# Minibinder variants against a fungal DUF757-domain-containing protein

The target is a DUF757-domain-containing protein from fungi.

Target sequence: MTENFDAEKADNLPEIEKQWAVKATHQAETYWNLLTAIPGSKLRLTTCDDEIYAAFLVTFPNFNIKNIDEDNFKSEKSKAKWREFHRGLENKVEDHNFGTLLRKRVDGEYNAENGVFATRLQFYAIEIARNKQGLNDIHCKRN

Starting binder sequence: SNLTDFEREDAIERQLAKVIVILMEKRRGQITERQAKRKLRRVARKMKENGNYRAYRRLMRFIQ

Co-folded model of the target and the binder:
Amino acid sequence: MTENFDAEKADNLPEIEKQWAVKATHQAETYWNLLTAIPGSKLRLTTCDDEIYAAFLVTFPNFNIKNIDEDNFKSEKSKAKWREFHRGLENKVEDHNFGTLLRKRVDGEYNAENGVFATRLQFYAIEIARNKQGLNDIHCKRN
Amino acid sequence: SNLTDFEREDAIERQLAKVIVILMEKRRGQITERQAKRKLRRVARKMKENGNYRAYRRLMRFIQ
């Protein structure tokens, strides 16, 4: 709740607090370090990855997980679909609305050109799919 | 600052993403704390230009 980001009240973003910024940065850095250390196809991000992935494929069958178009991702139509997705899974993912950073292109790292704001649930849905399809394996430095 | 509520929400999310990236760059040692603060002030200025005044004020407090 205290970490919940309410995008509908953007002008009143009380969550631009030191705690949120530090936690979101730490999560992104930790996840990136993990992708460079372990093949993504071997990672588990939640206790219910399979359920999240199945729901994602049903709700977003044509979603381009390799390259996210930010304008499309943040459109009113897309946000409406994501709200339905959240409603179906809100009891399965702790702090599902926590604001975090998602890479737009799967083959890039976090940087100024490759980050988009997302909820934790959006992050899990997309990154679980990327990992199960092996798309993040290229970042592992085990070669 | 005649943005709709939707456009204002979208604008703030784009700026919040930049905040996280800047902080990651600082933690990685790619930029100094002075450079990070300068970048964050530019983000705050954009928040103000977009009418996101509470976000602007909170970010300026964070930079201190």

All structures and binding outcomes described here are computed predictions, not measurements.

## The third helix at the interface rim

The first design carries p.Arg54Gln, in the binder's third helix, where Arg54 lies against target Asp11 and Asn12 and hydrogen-bonds to the latter. The predicted binding outlook is neutral. The glutamine only grazes Asp11, so the arginine's contacts here probably contribute little. The starting binder remains the parent sequence, the best so far and the basis for the next mutation.

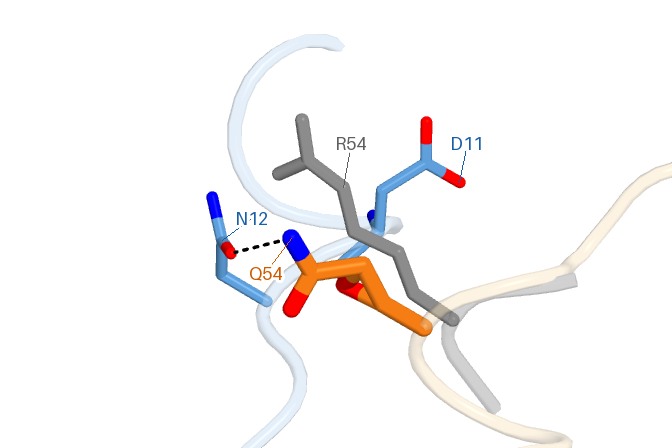
The p.Arg54Gln site beside target Asp11 and Asn12, with the old side chain in gray, the new one in orange and target residues in blue. The close-ups each come from a single predicted structure, whose polar contacts are dashed; the text follows the consensus of the predictions, so the two can differ.

## The middle of the first helix

Next is p.Ile20Phe. Binder Ile20 sits in a hydrophobic patch formed by target Trp20, Ala24 and Leu101. If you make this mutation, predicted binding drops sharply. The binder can no longer be placed reliably on the target. Phenylalanine is amply hydrophobic, so the likely trouble is fitting a rigid ring into a space that suits isoleucine.

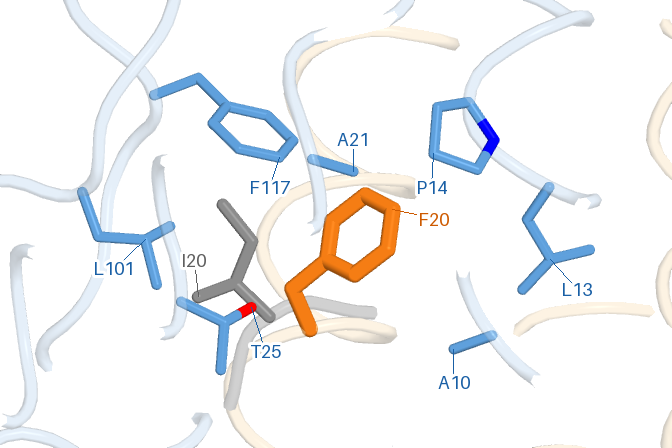
Binder p.Ile20Phe among target residues including Ala21, Thr25, Leu101 and Phe117.

One residue along, p.Val21Arg replaces a valine that rests against target Leu101, Asn111 and Ala112. With arginine here, modelled binding is much weaker, and no dependable complex emerges. A long, charged side chain is presumably hard to accommodate where a compact, nonpolar one sits.

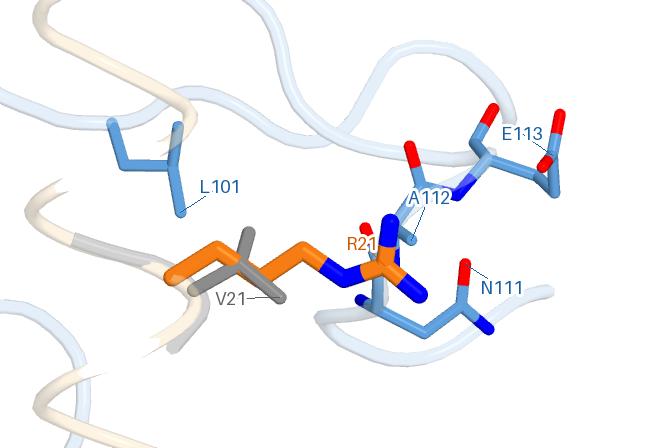
The p.Val21Arg variant laid onto the parent's pose, with target Leu101, Asn111, Ala112 and Glu113.

The mutation p.Ile12Leu changes a binder residue that has no steady contact with the target. The computed outlook is positive, and this design becomes the parent sequence. Leu12 makes no steady contact either, but the binder shifts on the target, and its Ile20 now also reaches target Thr100. Leucine generally favors a helix more than isoleucine does, which may help the binding face settle. The benefit appears to be indirect.

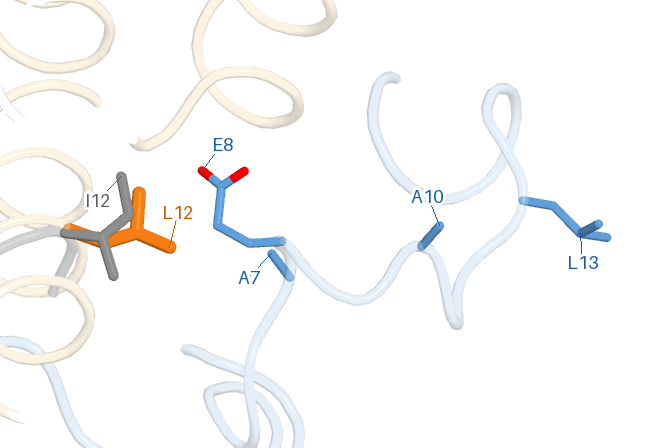
Binder p.Ile12Leu, shown with target Ala7, Glu8, Ala10 and Leu13.

## Along the target helix from Trp20 to Glu29

In p.Leu23Val, the residue replaced is a binder leucine lying against target Ala21 and Thr25. Make this change and predicted binding goes down steeply, leaving the binder's position uncertain. Valine is shorter and branches at the beta carbon, next to the backbone, so it may both fall short of the target helix and sit less comfortably in its own.

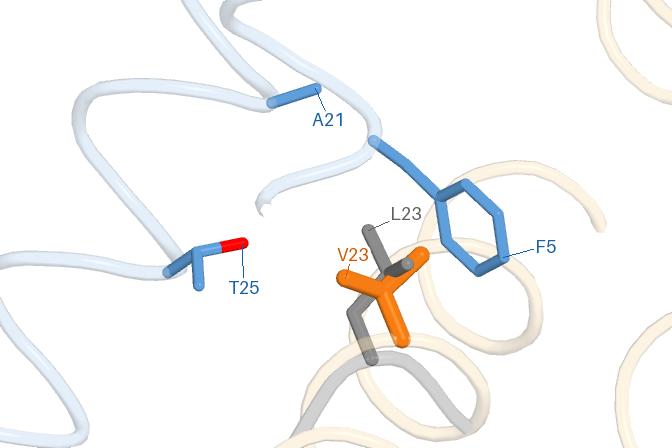
The p.Leu23Val site with target Phe5, Ala21 and Thr25.

The design with p.Ile20Val trims one carbon from the binder isoleucine that now touches target Trp20, Ala24, Thr100 and Leu101. With valine, computed binding weakens greatly, and there is no trustworthy model of the complex. Since a larger and a smaller hydrophobic residue both fare badly, this patch seems to select for size and shape.

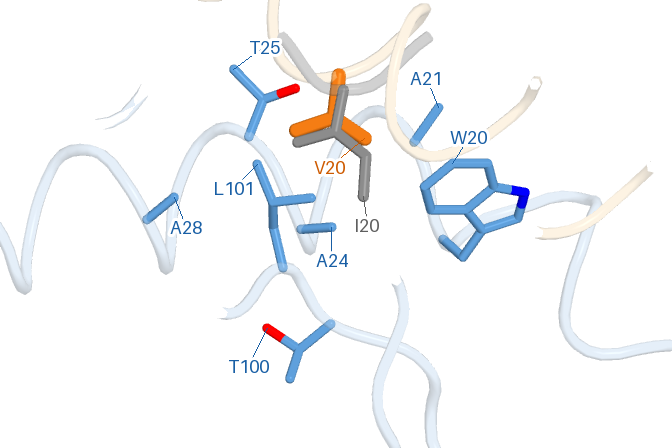
Binder p.Ile20Val amid target residues including Trp20, Ala24, Thr100 and Leu101.

Toward the end of the first helix, p.Arg27Ile replaces an arginine that, in the current parent sequence, only brushes target Thr25, His26 and Glu29. The predicted outlook is strongly negative, with no well-defined binding mode. Losing such light contacts hardly explains so large an effect. The cause may lie with the incoming isoleucine, whose beta branch crowds the helical backbone.

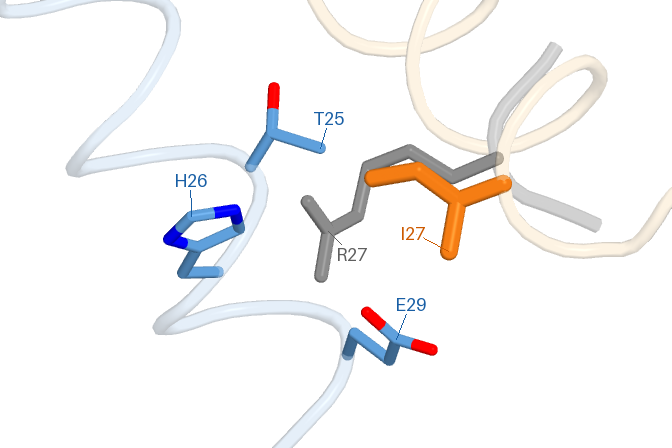
The p.Arg27Ile site opposite target Thr25, His26 and Glu29.

The mutation p.Leu16Lys alters a binder leucine that lies against two aromatic target residues, Trp20 and Phe117. If you put lysine here, expected binding falls a long way, and the binder finds no convincing placement. Lysine probably fits the rings less snugly, and burying its charge would mean stripping away water at some cost.

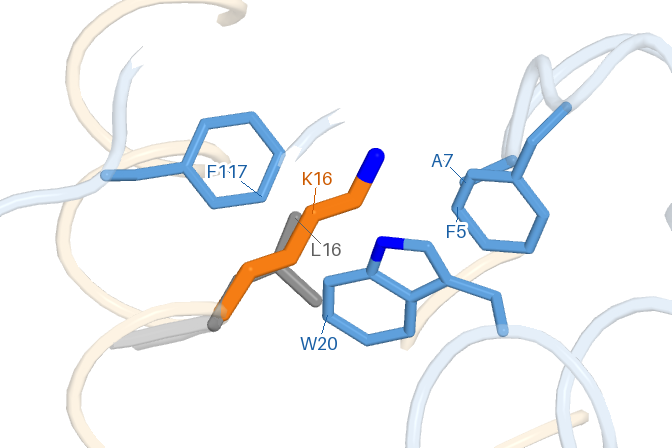
Binder p.Leu16Lys with target Phe5, Ala7, Trp20 and Phe117.

Then p.Arg27Leu returns to the binder arginine that skims target Thr25, His26 and Glu29. With leucine, predicted binding improves, and the mutation joins p.Ile12Leu in the parent sequence. Leu27 settles against target His26 and Glu29. Two contacts seen at the start also return: binder Val21 with target Leu101, and binder Arg54 with target Asp11. Leucine and isoleucine are isomers and both remove the charge, so their opposite outcomes point to geometry. Branching one carbon farther out likely lets leucine meet the target without straining the helix.

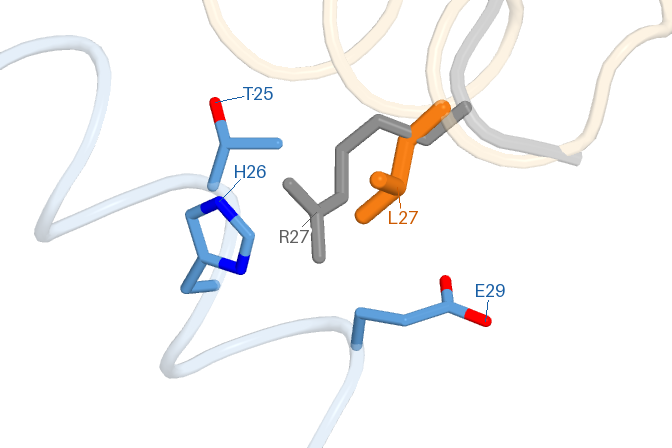
The p.Arg27Leu site opposite target Thr25, His26 and Glu29.

A turn back along the binder helix, p.Met24Val replaces a methionine that spans target Thr25, Ala28 and Glu29 and the loop residue Tyr110. The modelled outlook is very poor, and the complex is no longer predicted with confidence. Methionine's long, flexible chain can touch helix and loop together, a reach that valine probably cannot match.

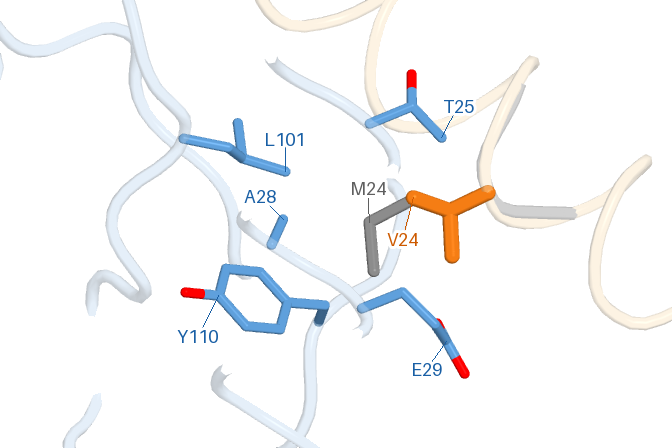
The p.Met24Val variant laid onto the parent's pose, with target Thr25, Ala28, Glu29, Leu101 and Tyr110.

## The target strands and nearby lysines

The design with p.Val21Ala removes two methyl groups from the binder residue that contacts target Leu101, Asn111 and Ala112. If you shorten it this way, predicted binding goes down markedly, and the binder's placement becomes unreliable. Alanine is an excellent helix former, so lost packing is a likelier cause than a disturbed helix.

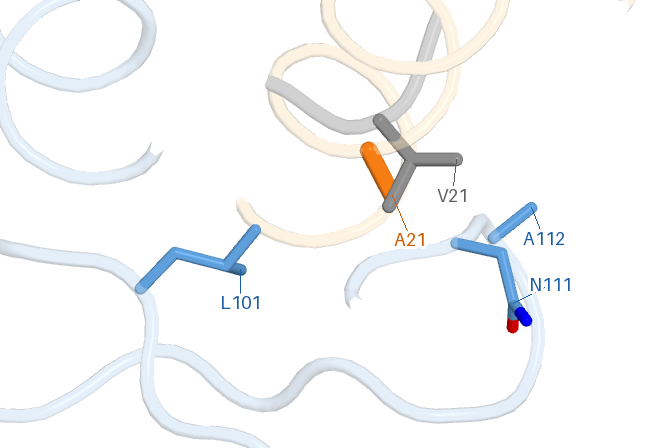
Binder p.Val21Ala beside target Leu101, Asn111 and Ala112.

In p.Ala17Met, the residue changed is a binder alanine facing the target strand at Val116 and Phe117. With methionine, computed binding is far weaker, and no credible arrangement of the two chains results. Alanine probably marks a point of close approach between helix and strand, with little room for even a flexible side chain.

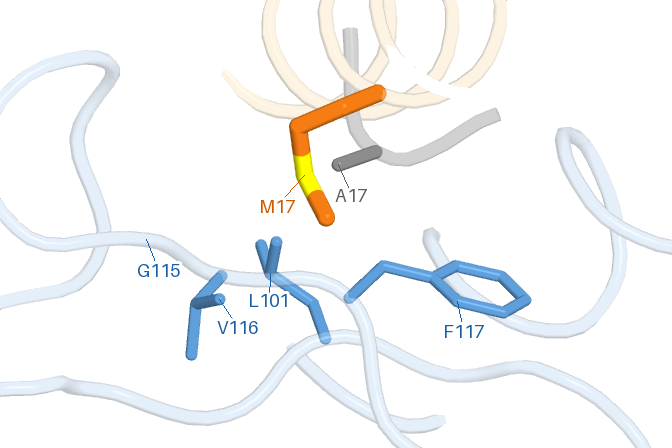
The p.Ala17Met site with target Leu101, Gly115, Val116 and Phe117.

Next comes p.Glu13Thr. Binder Glu13 forms salt bridges with target Lys74 and Lys79, and also leans against target Leu13 and Phe117. The predicted outlook is strongly unfavorable, with the binder's position left unresolved. Threonine has neither the charge nor the length to bridge the lysines, which plausibly accounts for the loss.

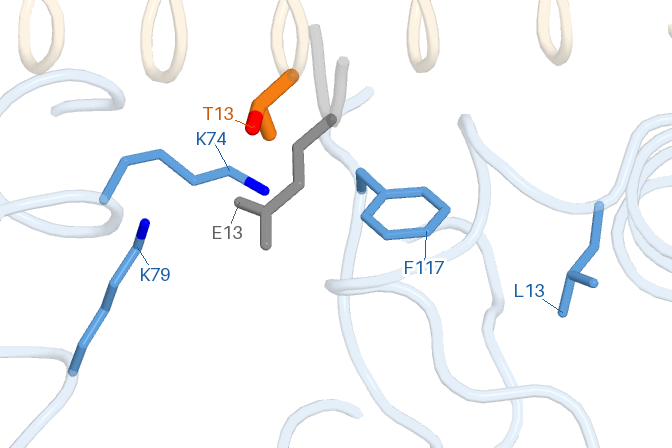
Binder p.Glu13Thr with target Leu13, Lys74, Lys79 and Phe117.

At the same position, p.Glu13Gly exchanges the lysine-bridging glutamate for a residue with no side chain. Make this mutation and modelled binding drops steeply, again without a reliable complex. Glycine can supply neither salt bridges nor side-chain packing, and its flexibility may loosen the helix as well.

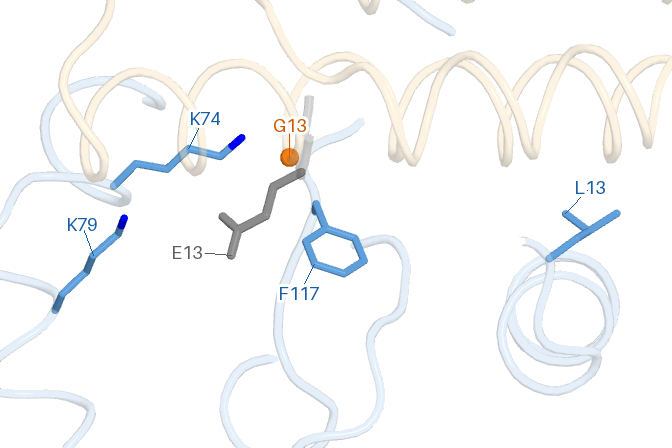
Binder p.Glu13Gly with target Leu13, Lys74, Lys79 and Phe117.

The mutation p.Val21Met puts a longer nonpolar residue in place of the binder valine next to target Leu101, Asn111 and Ala112. With this change, expected binding weakens severely, and the binding mode is uncertain. Arginine, alanine and methionine all fall well behind valine, which suggests a shallow site that needs filling but tolerates little extra length, charged or not.

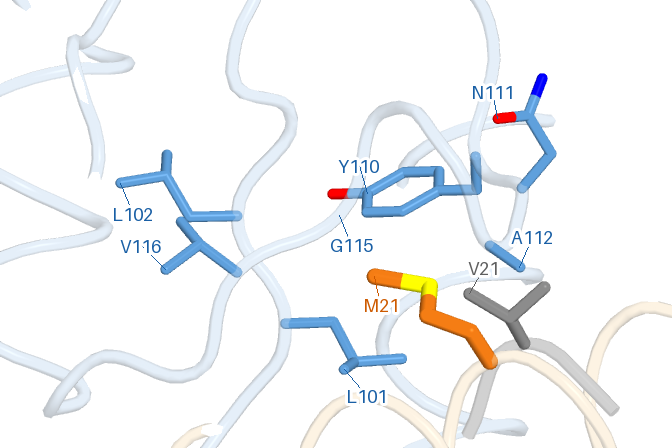
The p.Val21Met site among target residues including Leu101, Tyr110, Asn111, Ala112 and Val116.

In p.Leu16Ile, binder Leu16 is swapped for its isomer. In the parent sequence it touches the target's Ile16, Trp20 and Phe117. The computed outlook is strongly negative. The isoleucine keeps those same partners, but contacts disappear elsewhere: binder Ile20 loses target Thr100, binder Val21 loses target Leu101, and binder Phe62 loses target Ala21. Moving the branch toward the backbone may change how the whole binder seats, so an unchanged set of local neighbors can conceal a poorer overall fit.

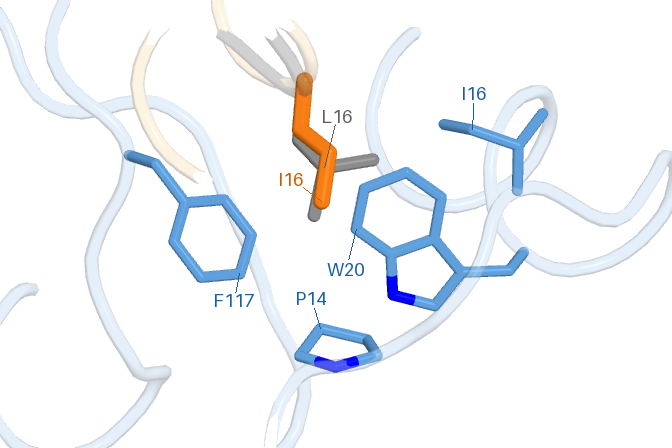
Binder p.Leu16Ile with the target's Pro14, Ile16, Trp20 and Phe117.

The design with p.Ala17Gln introduces a polar side chain where the binder's alanine meets target Val116 and Phe117. If you make this substitution, predicted binding declines sharply, and the binder cannot be positioned with any certainty. Glutamine and methionine differ in polarity but are similar in length, so crowding is the simplest explanation for both results.

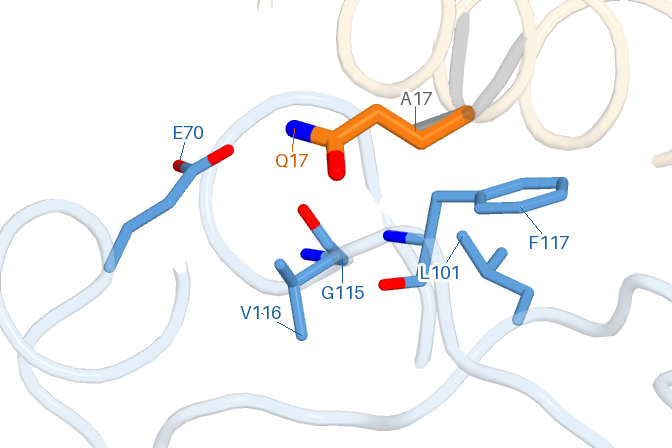
The p.Ala17Gln variant laid onto the parent's pose, with target Glu70, Leu101, Gly115, Val116 and Phe117.

Nearer the binder's amino terminus, p.Asp10Asn replaces an aspartate that makes only glancing contact with target Lys74. With asparagine, predicted binding improves greatly, and the mutation is carried into the parent sequence. Asn10 hydrogen-bonds to the backbone of target Lys74 and also to target Lys79. Meanwhile, binder Arg14 gives up its packing against target Glu70 and its salt bridges to Glu70 and Asp71.

An acid might look like the natural partner for a lysine-rich patch, but a carboxylate can only accept hydrogen bonds, whereas an amide can also donate one to a backbone carbonyl. That versatility likely explains the gain, and it appears to outweigh the lost salt bridges.

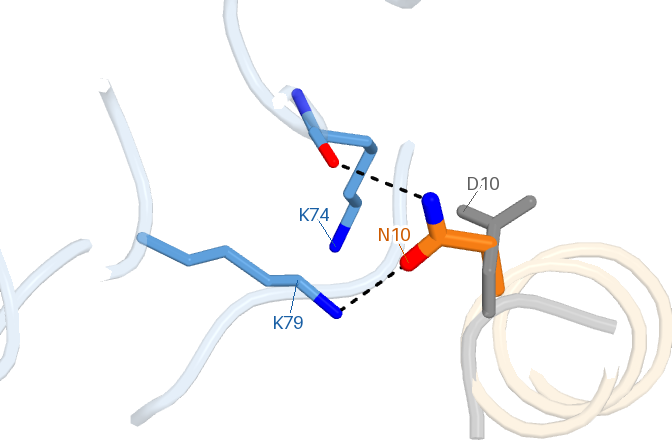
The p.Asp10Asn site beside target Lys74 and Lys79.

On this background, p.Glu13Val replaces the binder glutamate that still pairs with target Lys74 and Lys79 and rests on Phe117. The modelled outlook is very unfavorable, and no dependable complex is found. A nonpolar side chain might suit the phenylalanine, but it offers the lysines nothing. As with threonine and glycine, the missing charge and reach are the probable cause.

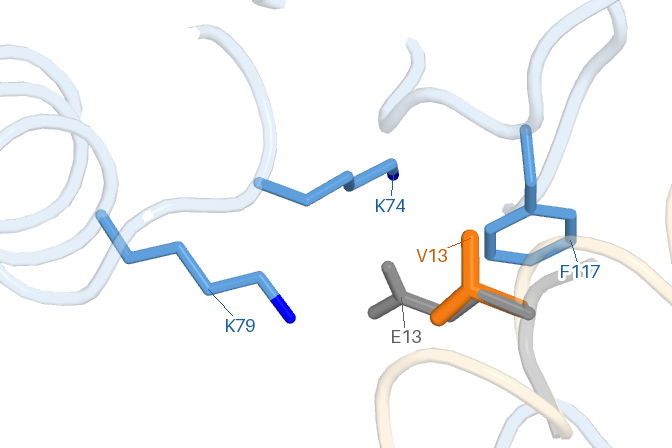
The p.Glu13Val variant laid onto the parent's pose, with target Lys74, Lys79 and Phe117.

## The interface as a whole

The best design combines p.Ile12Leu + p.Arg27Leu + p.Asp10Asn. It is predicted to bind far better than the starting binder, and its interface is modelled with confidence.

Final binder sequence: SNLTDFERENALERQLAKVIVILMEKLRGQITERQAKRKLRRVARKMKENGNYRAYRRLMRFIQ

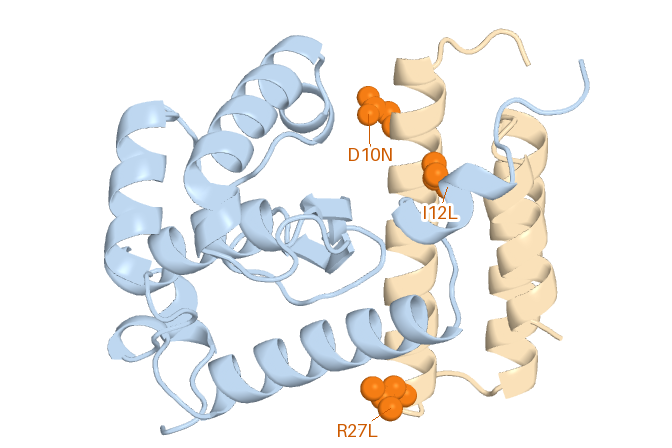
The whole final complex, with the target in pale blue, the binder in pale orange and the side chains that differ from the start as orange spheres.

The predictions favor a binder whose first helix presents a closely fitted hydrophobic stripe. Binder Leu16 and Ile20 cover the region around target Trp20, while a small Ala17 lies against target Val116 and Phe117. A compact Val21 meets target Leu101, and Leu23 and the long Met24 reach the target helix around Thr25. Leucine at binder position 27 extends the stripe to target Glu29, and leucine also outperforms isoleucine at position 12, despite making no steady contact.

At the polar end, the models prefer a long acidic side chain at binder position 13 and an amide at position 10, both engaging target Lys74 and Lys79. The final model also has salt bridges from binder Glu9 to target Lys79, from binder Arg28 to target Glu29, and from binder Arg54 and Arg58 to the acidic patch around target Glu15. Binder Phe6, Met47 and Phe62 add packing. Of these supporting residues only Arg54 is varied, with little effect in the starting binder, so their importance is uncertain.

The predictions argue against adding bulk at binder position 17, resizing positions 20 or 21, placing lysine at 16, or removing the glutamate at 13. They also disfavor the beta-branched replacements tried at 16, 23, 24 and 27, even though beta-branched residues are the best seen at 20 and 21. On this target, the favored hydrophobic side chain is the one whose length and branch point match its particular site.